The target is a DUF4188 domain-containing protein from Bacilli, and the binder is a 63-residue minibinder. All structures and outcomes below are computed by prediction models; none has been measured in an experiment.

Target sequence: MNQGRYTVLPNESVTVFLIGLHINKWYKVHHWLPVLLAMPPMLSELSKDKSLGCLSYEMLFKYRGVMIVQYWETNEKLLSYAKMPVHLKAWRKFSKKLKHNEAVGFYHETYNVDSHQYENIYINMPDFGLGKALGNEPVSKATHTAKQRLKKHT

Starting design: MTKVELASDVKAVLKEEYGEKDVEAKMAGATELAEKLSVSELPSFMPMLLKRIMELAMEYANQ

In silico complex, binder last:
């Protein structure tokens, strides 16, 4: 736990990638569970090789689903990973399980955020989200307000 | 679907994905949780079950 108020200085761009599953028909376990189980190998690969460009991720469990928020260095690295042979093999297996399968939904969203187009605050938090991805620092006089946190800091 | 059918289906899918030996050794917590969950608590138990399954599946993938 980082006691007190912390922030990430917004000097770098970042790509935020949301990816998840929704269980439409919970009783069709044979249809949705294999899709869910295809995600961990890909997440493990990202955790083991930081050079791929995934800085960190957060996993969220919902009533009928899971969402994973991934923080990437660049959109280019995200797209390059998507084209890697090892990933394409996993993706083809995953896509096959989704085909003609109404029991589970799949989605993703990509946000390319320029430097100084984001701000953040963490109070008595462990390393989390963008702070885990980019590193955070204690709030100072220069970063006390949201408006100040958006500004360039030298 | 009944409580018994849910646990049976979860176990069957895990066995197909990981093999019977690894399910008994490494995924038992997920199947046991599915067996213990009350149908009357259905709205609240899905996140708990999904979390447990994903935790064990991540441990398996990280070996």
């Amino acid at each position: 736990m980082n006691q007190g108020r912390y922030t990430v200085l917004p000097n770098e761009s970042v790509t935020v990638f949301l990816i998840g599953l929704h269980i439409n028909k919970w009783y069709k376990v044979h249809h949705w569970l294999p899709v869910l189980l295809a995600m961990p190998p890909m997440l493990s690969e990202l955790s083991k090789d930081k050079s791929l460009g995934c800085l960190s991720y957060e996993m969220l469990f919902k009533y009928r689903g899971v969402m994973i928020v991934q923080y990437w260095e660049t959109n280019e690295k995200l797209l390059s990973y998507a084209k890697m042979p090892v990933h394409l093999k996993a993706w083809r297996k995953f896509s096959k399980k989704l085909k003609h399968n109404e029991a589970v939904g799949f989605y993703h969203e990509t946000y390319n955020v320029d430097s100084h187009q984001y701000e953040n605050i963490y109070i008595n938090m462990p390393d989390f989200g963008l702070g885990k991805a980019l590193g955070n620092e204690p709030v100072s006089k220069a970063t006390h307000t949201a408006k100040q946190r958006l500004k360039k800091h030298t | 679907m009944t409580k018994v059918e849910l646990a049976s289906d979860v176990k069957a899918v895990l066995k197909e994905e990981y093999g019977e030996k690894d399910v008994e050794a490494k995924m038992a917590g997920a199947t046991e949780l599915a067996e213990k969950l009350s149908v009357s608590e259905l709205p609240s138990f899905m996140p708990m079950l999904l979390k447990r399954i994903m935790e064990l599946a991540m441990e398996y993938a990280n070996q």

The starting design sits on a largely nonpolar surface of the target, formed by helical residues from V29 to K48 and strand residues such as I23, M59, F61 and G65. The binder's helix 3 supplies most of the contacts. Its L50 lies against the target's I23, W32 and G65, its M54 against L36, P40, M59 and F61, and its M58 against P40, L43 and S44. At the end of this helix, A61 touches P40 and bonds through its backbone to S44 and K48, while N62 hydrogen-bonds to S44. Helix 1 covers the neighboring side: V10 and V13 meet L33, L14 and E17 meet L37, and D9 hydrogen-bonds to H30. Helix 2 makes no steady contact with the target.

## Trial 1

The mutations are V10→Y in helix 1 and K51→V in helix 3. V10 touches the target's L33, and K51 lies along F61. The pair comes out behind the starting design in the prediction, so the running best is unchanged. Y10 keeps L33 and adds V29, and V51 stays on F61, so the mutated positions themselves do not explain the result. Losses elsewhere may contribute: M1 leaves W26 and V29, and P43 leaves Y63.

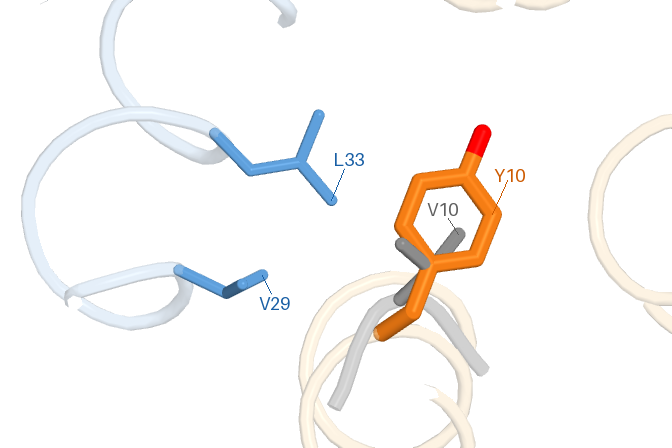
Close-up of V10→Y near the target's V29 and L33, with the old side chain in gray, the new one in orange and the target's residues in blue. Here and below, any dashes link polar atoms that lie close in one sampled model; a bond that most other predictions lack is treated as absent in the text.

## Trial 2

V13→W and L42→T are made together. V13, in helix 1, touches H30, L33 and P34 of the target; L42, in helix 3, touches W26. By the model, this version is far less likely to bind, and it is not carried forward. Neither new residue has a reliably predicted position, so contacts cannot be compared. A plausible reason is size and polarity: tryptophan is much bulkier than valine, and threonine is smaller and more polar than leucine.

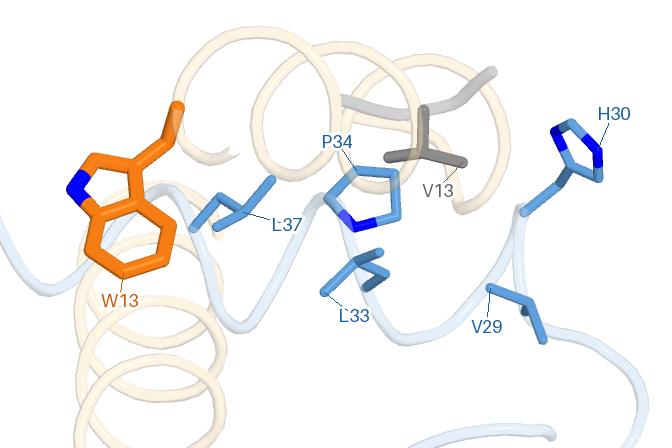
Close-up of V13→W, laid onto the earlier design's pose, with the target's V29, H30, L33, P34 and L37.

## Trial 3

Four mutations in helix 3 are combined: P43→L, M54→Y, A57→G and N62→K. Before them, P43 touches the target's Y63, M54 reaches L36, P40, M59 and F61, A57 rests on P40, and N62 hydrogen-bonds to S44. The calculation strongly disfavors the set, and the running best stands. L43 of the binder keeps Y63, but Y54 gives up L36 and P40 while picking up the target's L43. G57 hardly reaches P40, and K62 has only a faint contact with K48, where two positive charges would tend to repel. D9 also loses H30. The separate effects cannot be told apart.

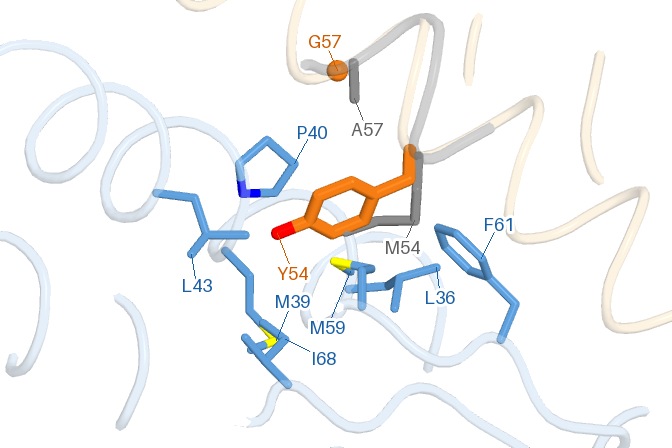
Close-up of M54→Y and A57→G, with target residues including L36, P40, L43, M59 and F61.

## Trial 4

Here Y18→R, in the loop after helix 1, is paired with M58→Y in helix 3. Y18 touches the target's L37, and M58 touches P40, L43 and S44. The double mutant falls far behind in the prediction and is set aside. The model gives no trustworthy placement for R18 or Y58. One possible reason is that arginine brings a positive charge to a spot where the old residue met a nonpolar leucine.

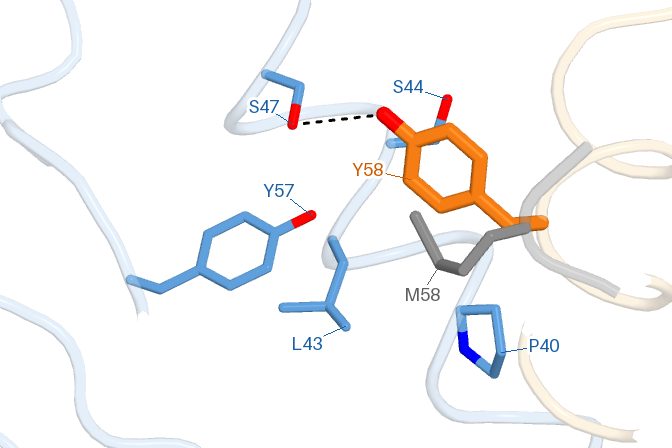
Close-up of M58→Y, with the target's P40, L43, S44, S47 and Y57.

## Trial 5

The mutations are Y18→T and P43→F. Y18 again starts on the target's L37, and P43 on Y63. Binding is predicted to be less likely with this pair, and the starting design remains the running best. T18 has no steady contact with the target, whereas F43 holds Y63 and adds R64. The smaller threonine probably cannot reach L37, though the loss of D9's hydrogen bond to H30 may matter as well.

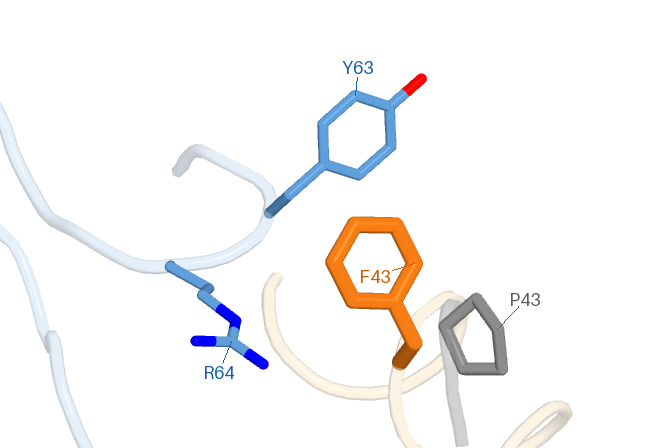
Close-up of P43→F beside the target's Y63 and R64.

## Trial 6

A57→Q and M58→L alter adjacent residues of helix 3. A57 rests on the target's P40; M58 spans P40, L43 and S44. The model rates this version far less likely to bind, and it is dropped. Q57 gains contacts, touching P40 and P41 and hydrogen-bonding through its side chain to the backbone of L37. L58 keeps P40 and meets M59, but loses L43 and S44. Nearby, M54 leaves M59 and A61 leaves P40. The larger glutamine may disturb its neighbors, so that its new bond does not pay for itself.

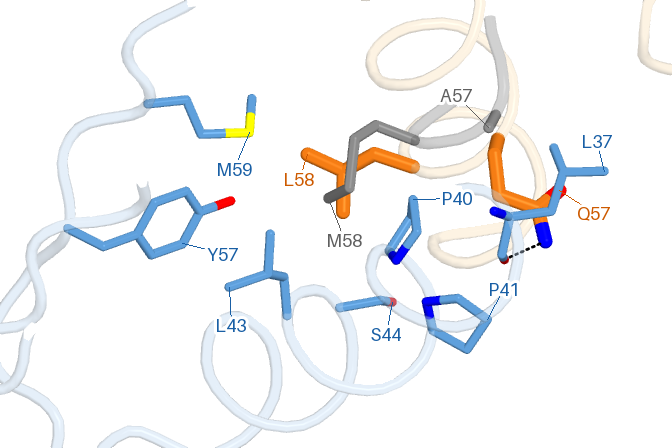
Close-up of M58→L and A57→Q, with target residues including L37, P40, P41, L43, S44 and M59.

## Trial 7

M54→Q and A57→R place two more polar side chains in the middle of helix 3. M54 begins against the target's L36, P40, M59 and F61, and A57 against P40. A large drop follows in the prediction, leaving the running best as it was. Where Q54 and R57 would sit is not confidently modeled. The likely reason is polarity, since both mutations put polar or charged groups where the old residues met mostly nonpolar ones.

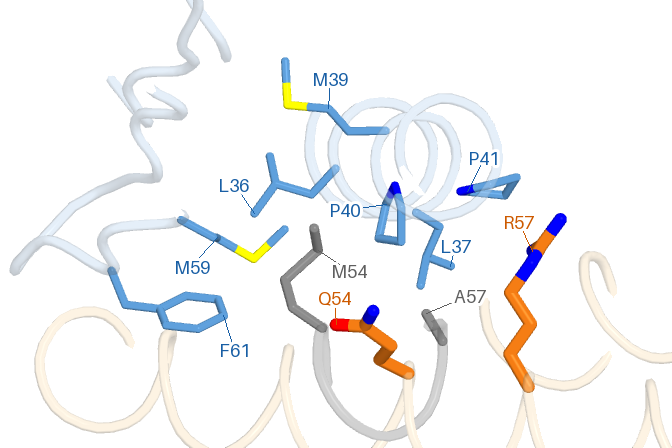
Close-up of M54→Q and A57→R, with target residues including L36, L37, P40, P41, M59 and F61.

## Trial 8

K51→H and M54→D are tried next. K51 lies along the target's F61, and M54 touches L36, P40, M59 and F61. The calculation disfavors the pair by a wide margin, and it is not kept. No dependable contacts are predicted for either new residue. Aspartate is short and negatively charged, so it probably makes a poor substitute for methionine among these nonpolar residues.

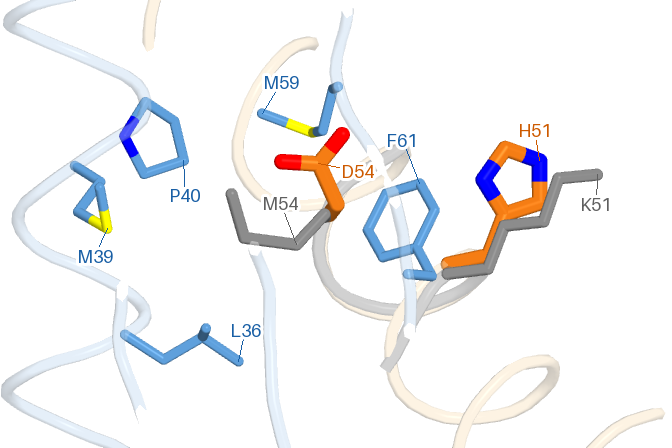
Close-up of M54→D and K51→H, with the target's L36, M39, P40, M59 and F61.

## Trial 9

This trial combines L14→A in helix 1 with M54→F, M58→F and A61→L in helix 3. L14 touches the target's L37; M54 and M58 cover P40 and its surroundings; A61 touches P40 and bonds through its backbone to S44 and K48. The design comes out far behind, and the running best does not change. The new side chains have no confident placement. All four replacements are nonpolar, so polarity is not the problem; altered size and shape are the likelier cause.

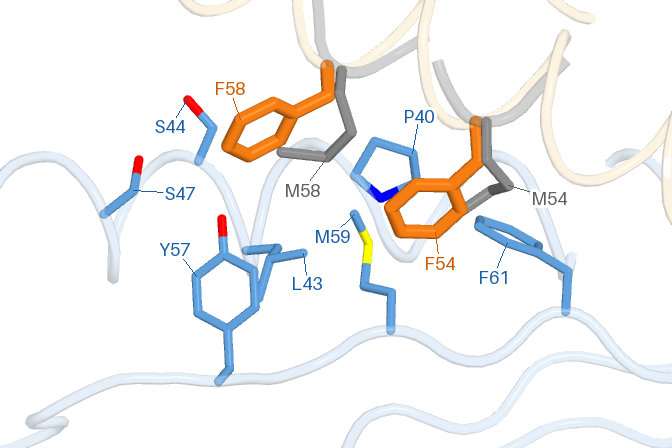
Close-up of M54→F and M58→F, with target residues including P40, L43, S44, M59 and F61.

## Trial 10

K21→E and A28→K both fall in helix 2, and neither old residue has a steady contact with the target. The model finds this version more likely to bind, and it becomes the running best. E21 and K28 do not touch the target either, so the interface does not explain the gain. An effect on the binder's own fold is possible: an acidic residue often suits the start of a helix, where position 21 lies.

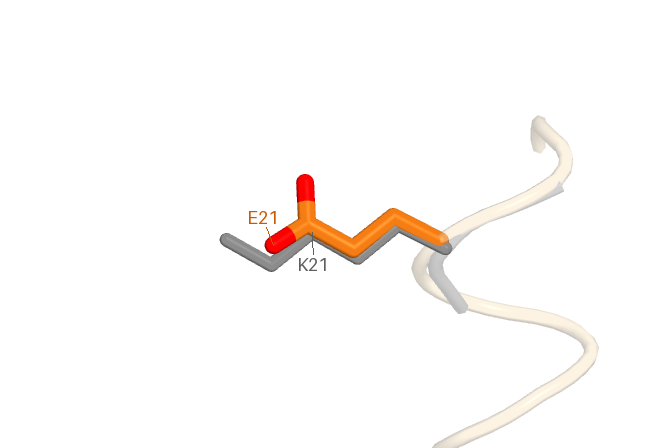
Close-up of K21→E, with no target residue close enough to be drawn.

## Trial 11

Four mutations are added to that design: A7→M and E17→Y in helix 1, and E20→P and E35→K in helix 2. Only E17 touches the target, at L37. The combination is favored by the calculation and becomes the new running best. Y17 stays on L37, where an aromatic ring may suit a nonpolar neighbor better than a charged group does. Elsewhere, L6 gains W26, V10 gains V29 and L14 gains L33, while D9 loses its bond to H30 and Y18 loses L37. No single mutation can be credited.

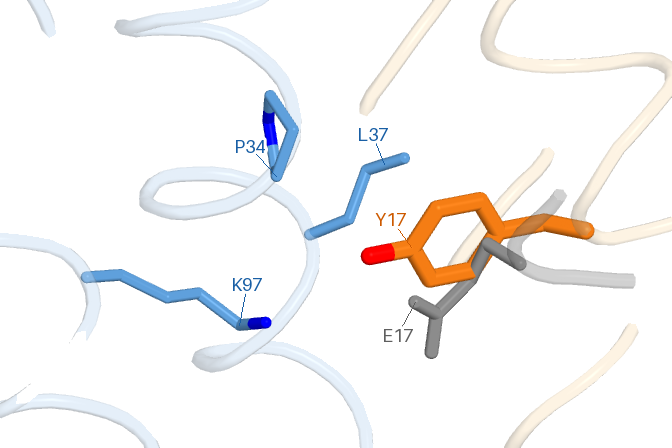
Close-up of E17→Y, with the target's P34, L37 and K97.

## Trial 12

The mutations are P47→D and L50→Q in helix 3. In the running best, P47 touches the target's F61, K62 and Y63, and L50 touches I23, W32, G65 and V66. Predicted binding becomes far less likely, and both mutations are discarded. D47 retains only Y63. Q50 hydrogen-bonds through its side chain to the backbone of G65 but gives up I23, W32 and V66. Losing this nonpolar contact probably costs more than the new bond returns.

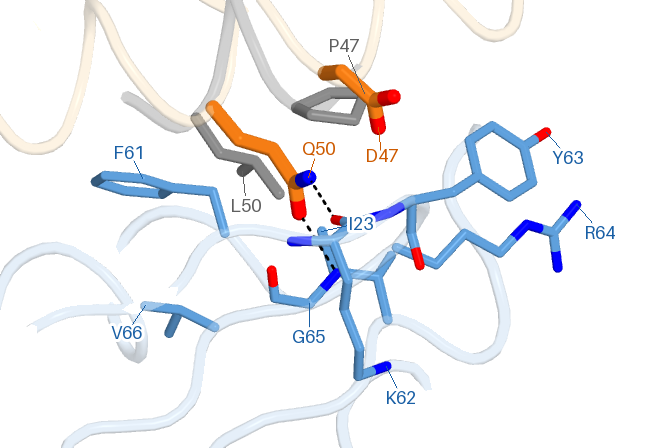
Close-up of L50→Q and P47→D, with target residues including I23, F61, K62, Y63, G65 and V66.

## Trial 13

A61→W and N62→Y enlarge the end of helix 3. A61 touches the target's P40 and bonds through its backbone to S44; N62 also hydrogen-bonds to S44. The pair is disfavored, and the running best holds. W61 gains P41 and keeps the backbone bonding, now to both S44 and K48. Y62, however, has only slight contact with S44 and K48. The lost asparagine bond may account for some of the decline.

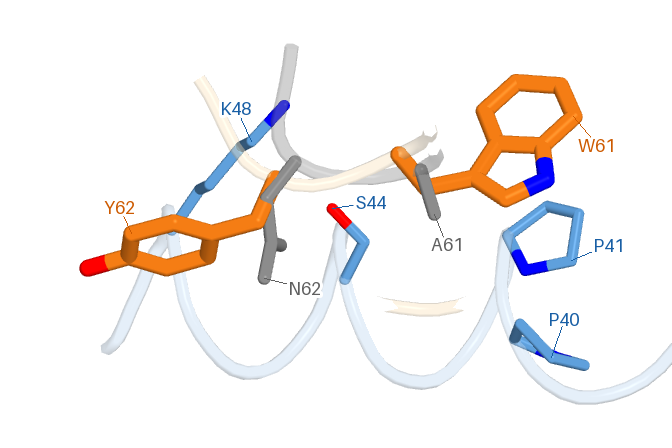
Close-up of A61→W and N62→Y, with the target's P40, P41, S44 and K48.

## Trial 14

Y17→H and L50→Y change one residue in each contacting helix. Y17 touches the target's L37, and L50 touches I23, W32, G65 and V66. The prediction is essentially level with the running best, which is retained. H17 stays on L37. Y50 keeps all four of the leucine's contacts and adds Y63, including a side-chain hydrogen bond to its backbone. Tyrosine is large and aromatic enough to preserve the nonpolar contact, which may be why nothing is lost.

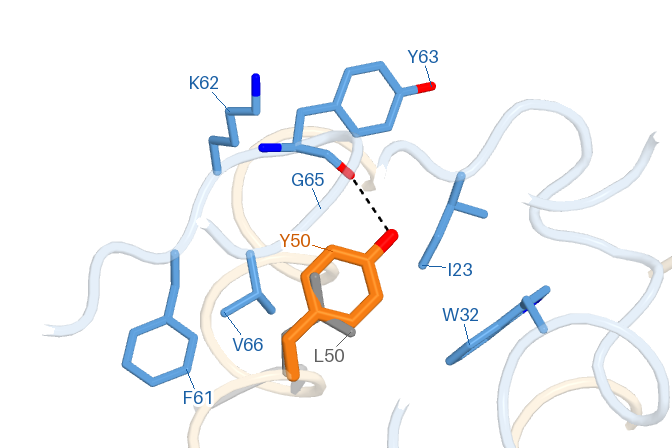
Close-up of L50→Y, with target residues including I23, W32, Y63, G65 and V66.

## Trial 15

G19→E, in the loop before helix 2, is joined by L33→E in helix 2 of the binder. Neither old residue has a steady contact with the target. The calculation sees no real difference, so the mutations are not carried forward. E19 and E33 also remain clear of the target, which is consistent with an unchanged result.

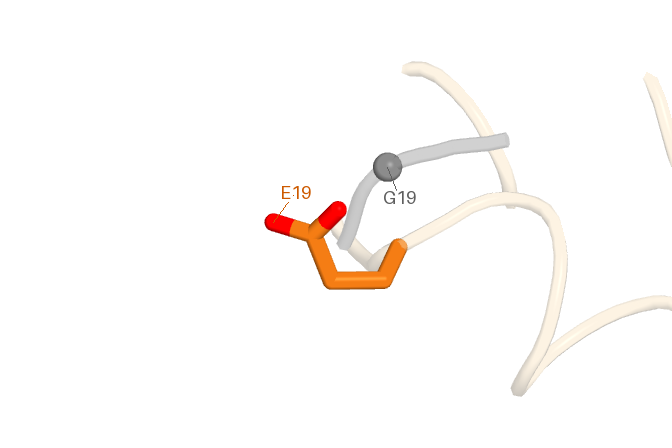
Close-up of G19→E, with no target residue close enough to be drawn.

## Trial 16

The mutations are D9→R in helix 1 and L42→W in helix 3. D9 touches the target's V29, and L42 touches W26 and Y63. This version is about as likely to bind as the running best, by the model, and the running best stays. R9 keeps V29 and hydrogen-bonds through its side chain to the backbone of Y27. W42 keeps W26 but loses Y63. These gains and losses may roughly cancel.

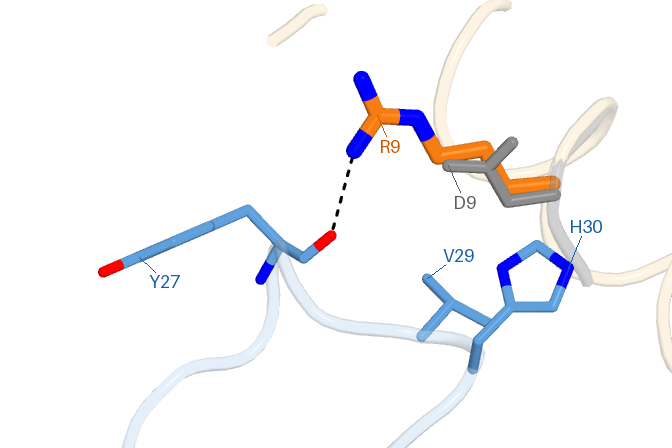
Close-up of D9→R, with the target's Y27, V29 and H30.

## Trial 17

K3→L in helix 1 and M27→L in helix 2 replace residues that have no steady contact with the target. The double mutant comes out ahead in the prediction and becomes the running best. Neither leucine touches the target, but Y18 returns to L37 and V39 gains W26. The direct contacts of the mutated residues therefore do not explain the gain; leucine's nonpolar side chain may help the binder's own packing.

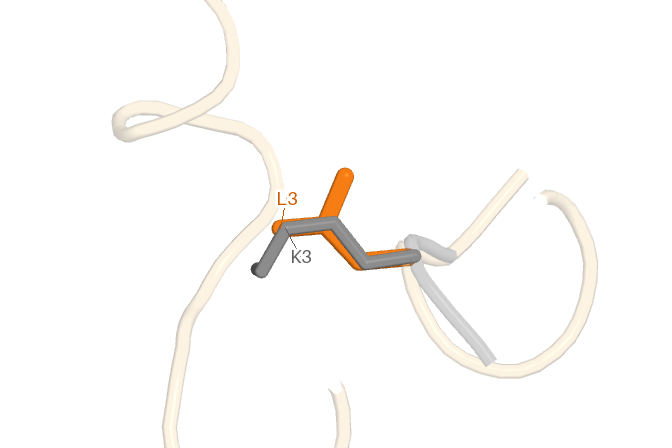
Close-up of K3→L, with no target residue close enough to be drawn.

## Resulting design

The design from trial 17 is the overall best, and it is predicted to be far more likely to bind than the starting design.

Final design: MTLVELMSDVKAVLKEYYGPEDVEAKLKGATELAKKLSVSELPSFMPMLLKRIMELAMEYANQ

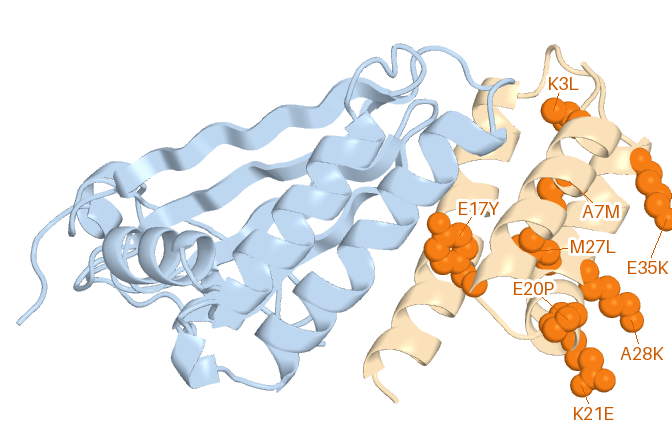
The whole final complex, with the target in pale blue, the binder in pale orange and the side chains that differ from the start as orange spheres.

## What this target wants from a binder

The predictions favor a nonpolar face on helix 3. L50 covers I23, W32, G65 and V66 of the target, M54 covers L36, P40, M59 and F61, and M58 covers P40, L43 and S44. Position 50 tolerates tyrosine in a paired change, but glutamine there, tested alongside P47→D, accompanies a large loss. At position 54, tyrosine, phenylalanine, glutamine and aspartate all appear in strongly disfavored sets, as do tyrosine, leucine and phenylalanine at position 58. Methionine is the safest choice at both, although no trial isolates either position.

Between them, A57 sits close to P40. Glycine, glutamine and arginine all accompany large losses there, so a small alanine looks best. At the helix end, the predictions favor keeping A61 and N62, which bond to S44. Beside W26, L42 may give way to tryptophan, but threonine appears in a poor pair.

On helix 1, V10 and V13 suit the area around L33, and larger aromatic replacements there belong to disfavored pairs. Position 17 accepts tyrosine or histidine against L37. Position 9 tolerates a change from aspartate to arginine.

Above all, the predictions advise against placing polar or charged groups in the nonpolar center of helix 3, even when they gain a hydrogen bond. They also suggest looking beyond the interface: of the eight mutations kept, only E17→Y is at a residue that touches the target. The others may act through the binder's own fold, but the contacts cannot confirm this.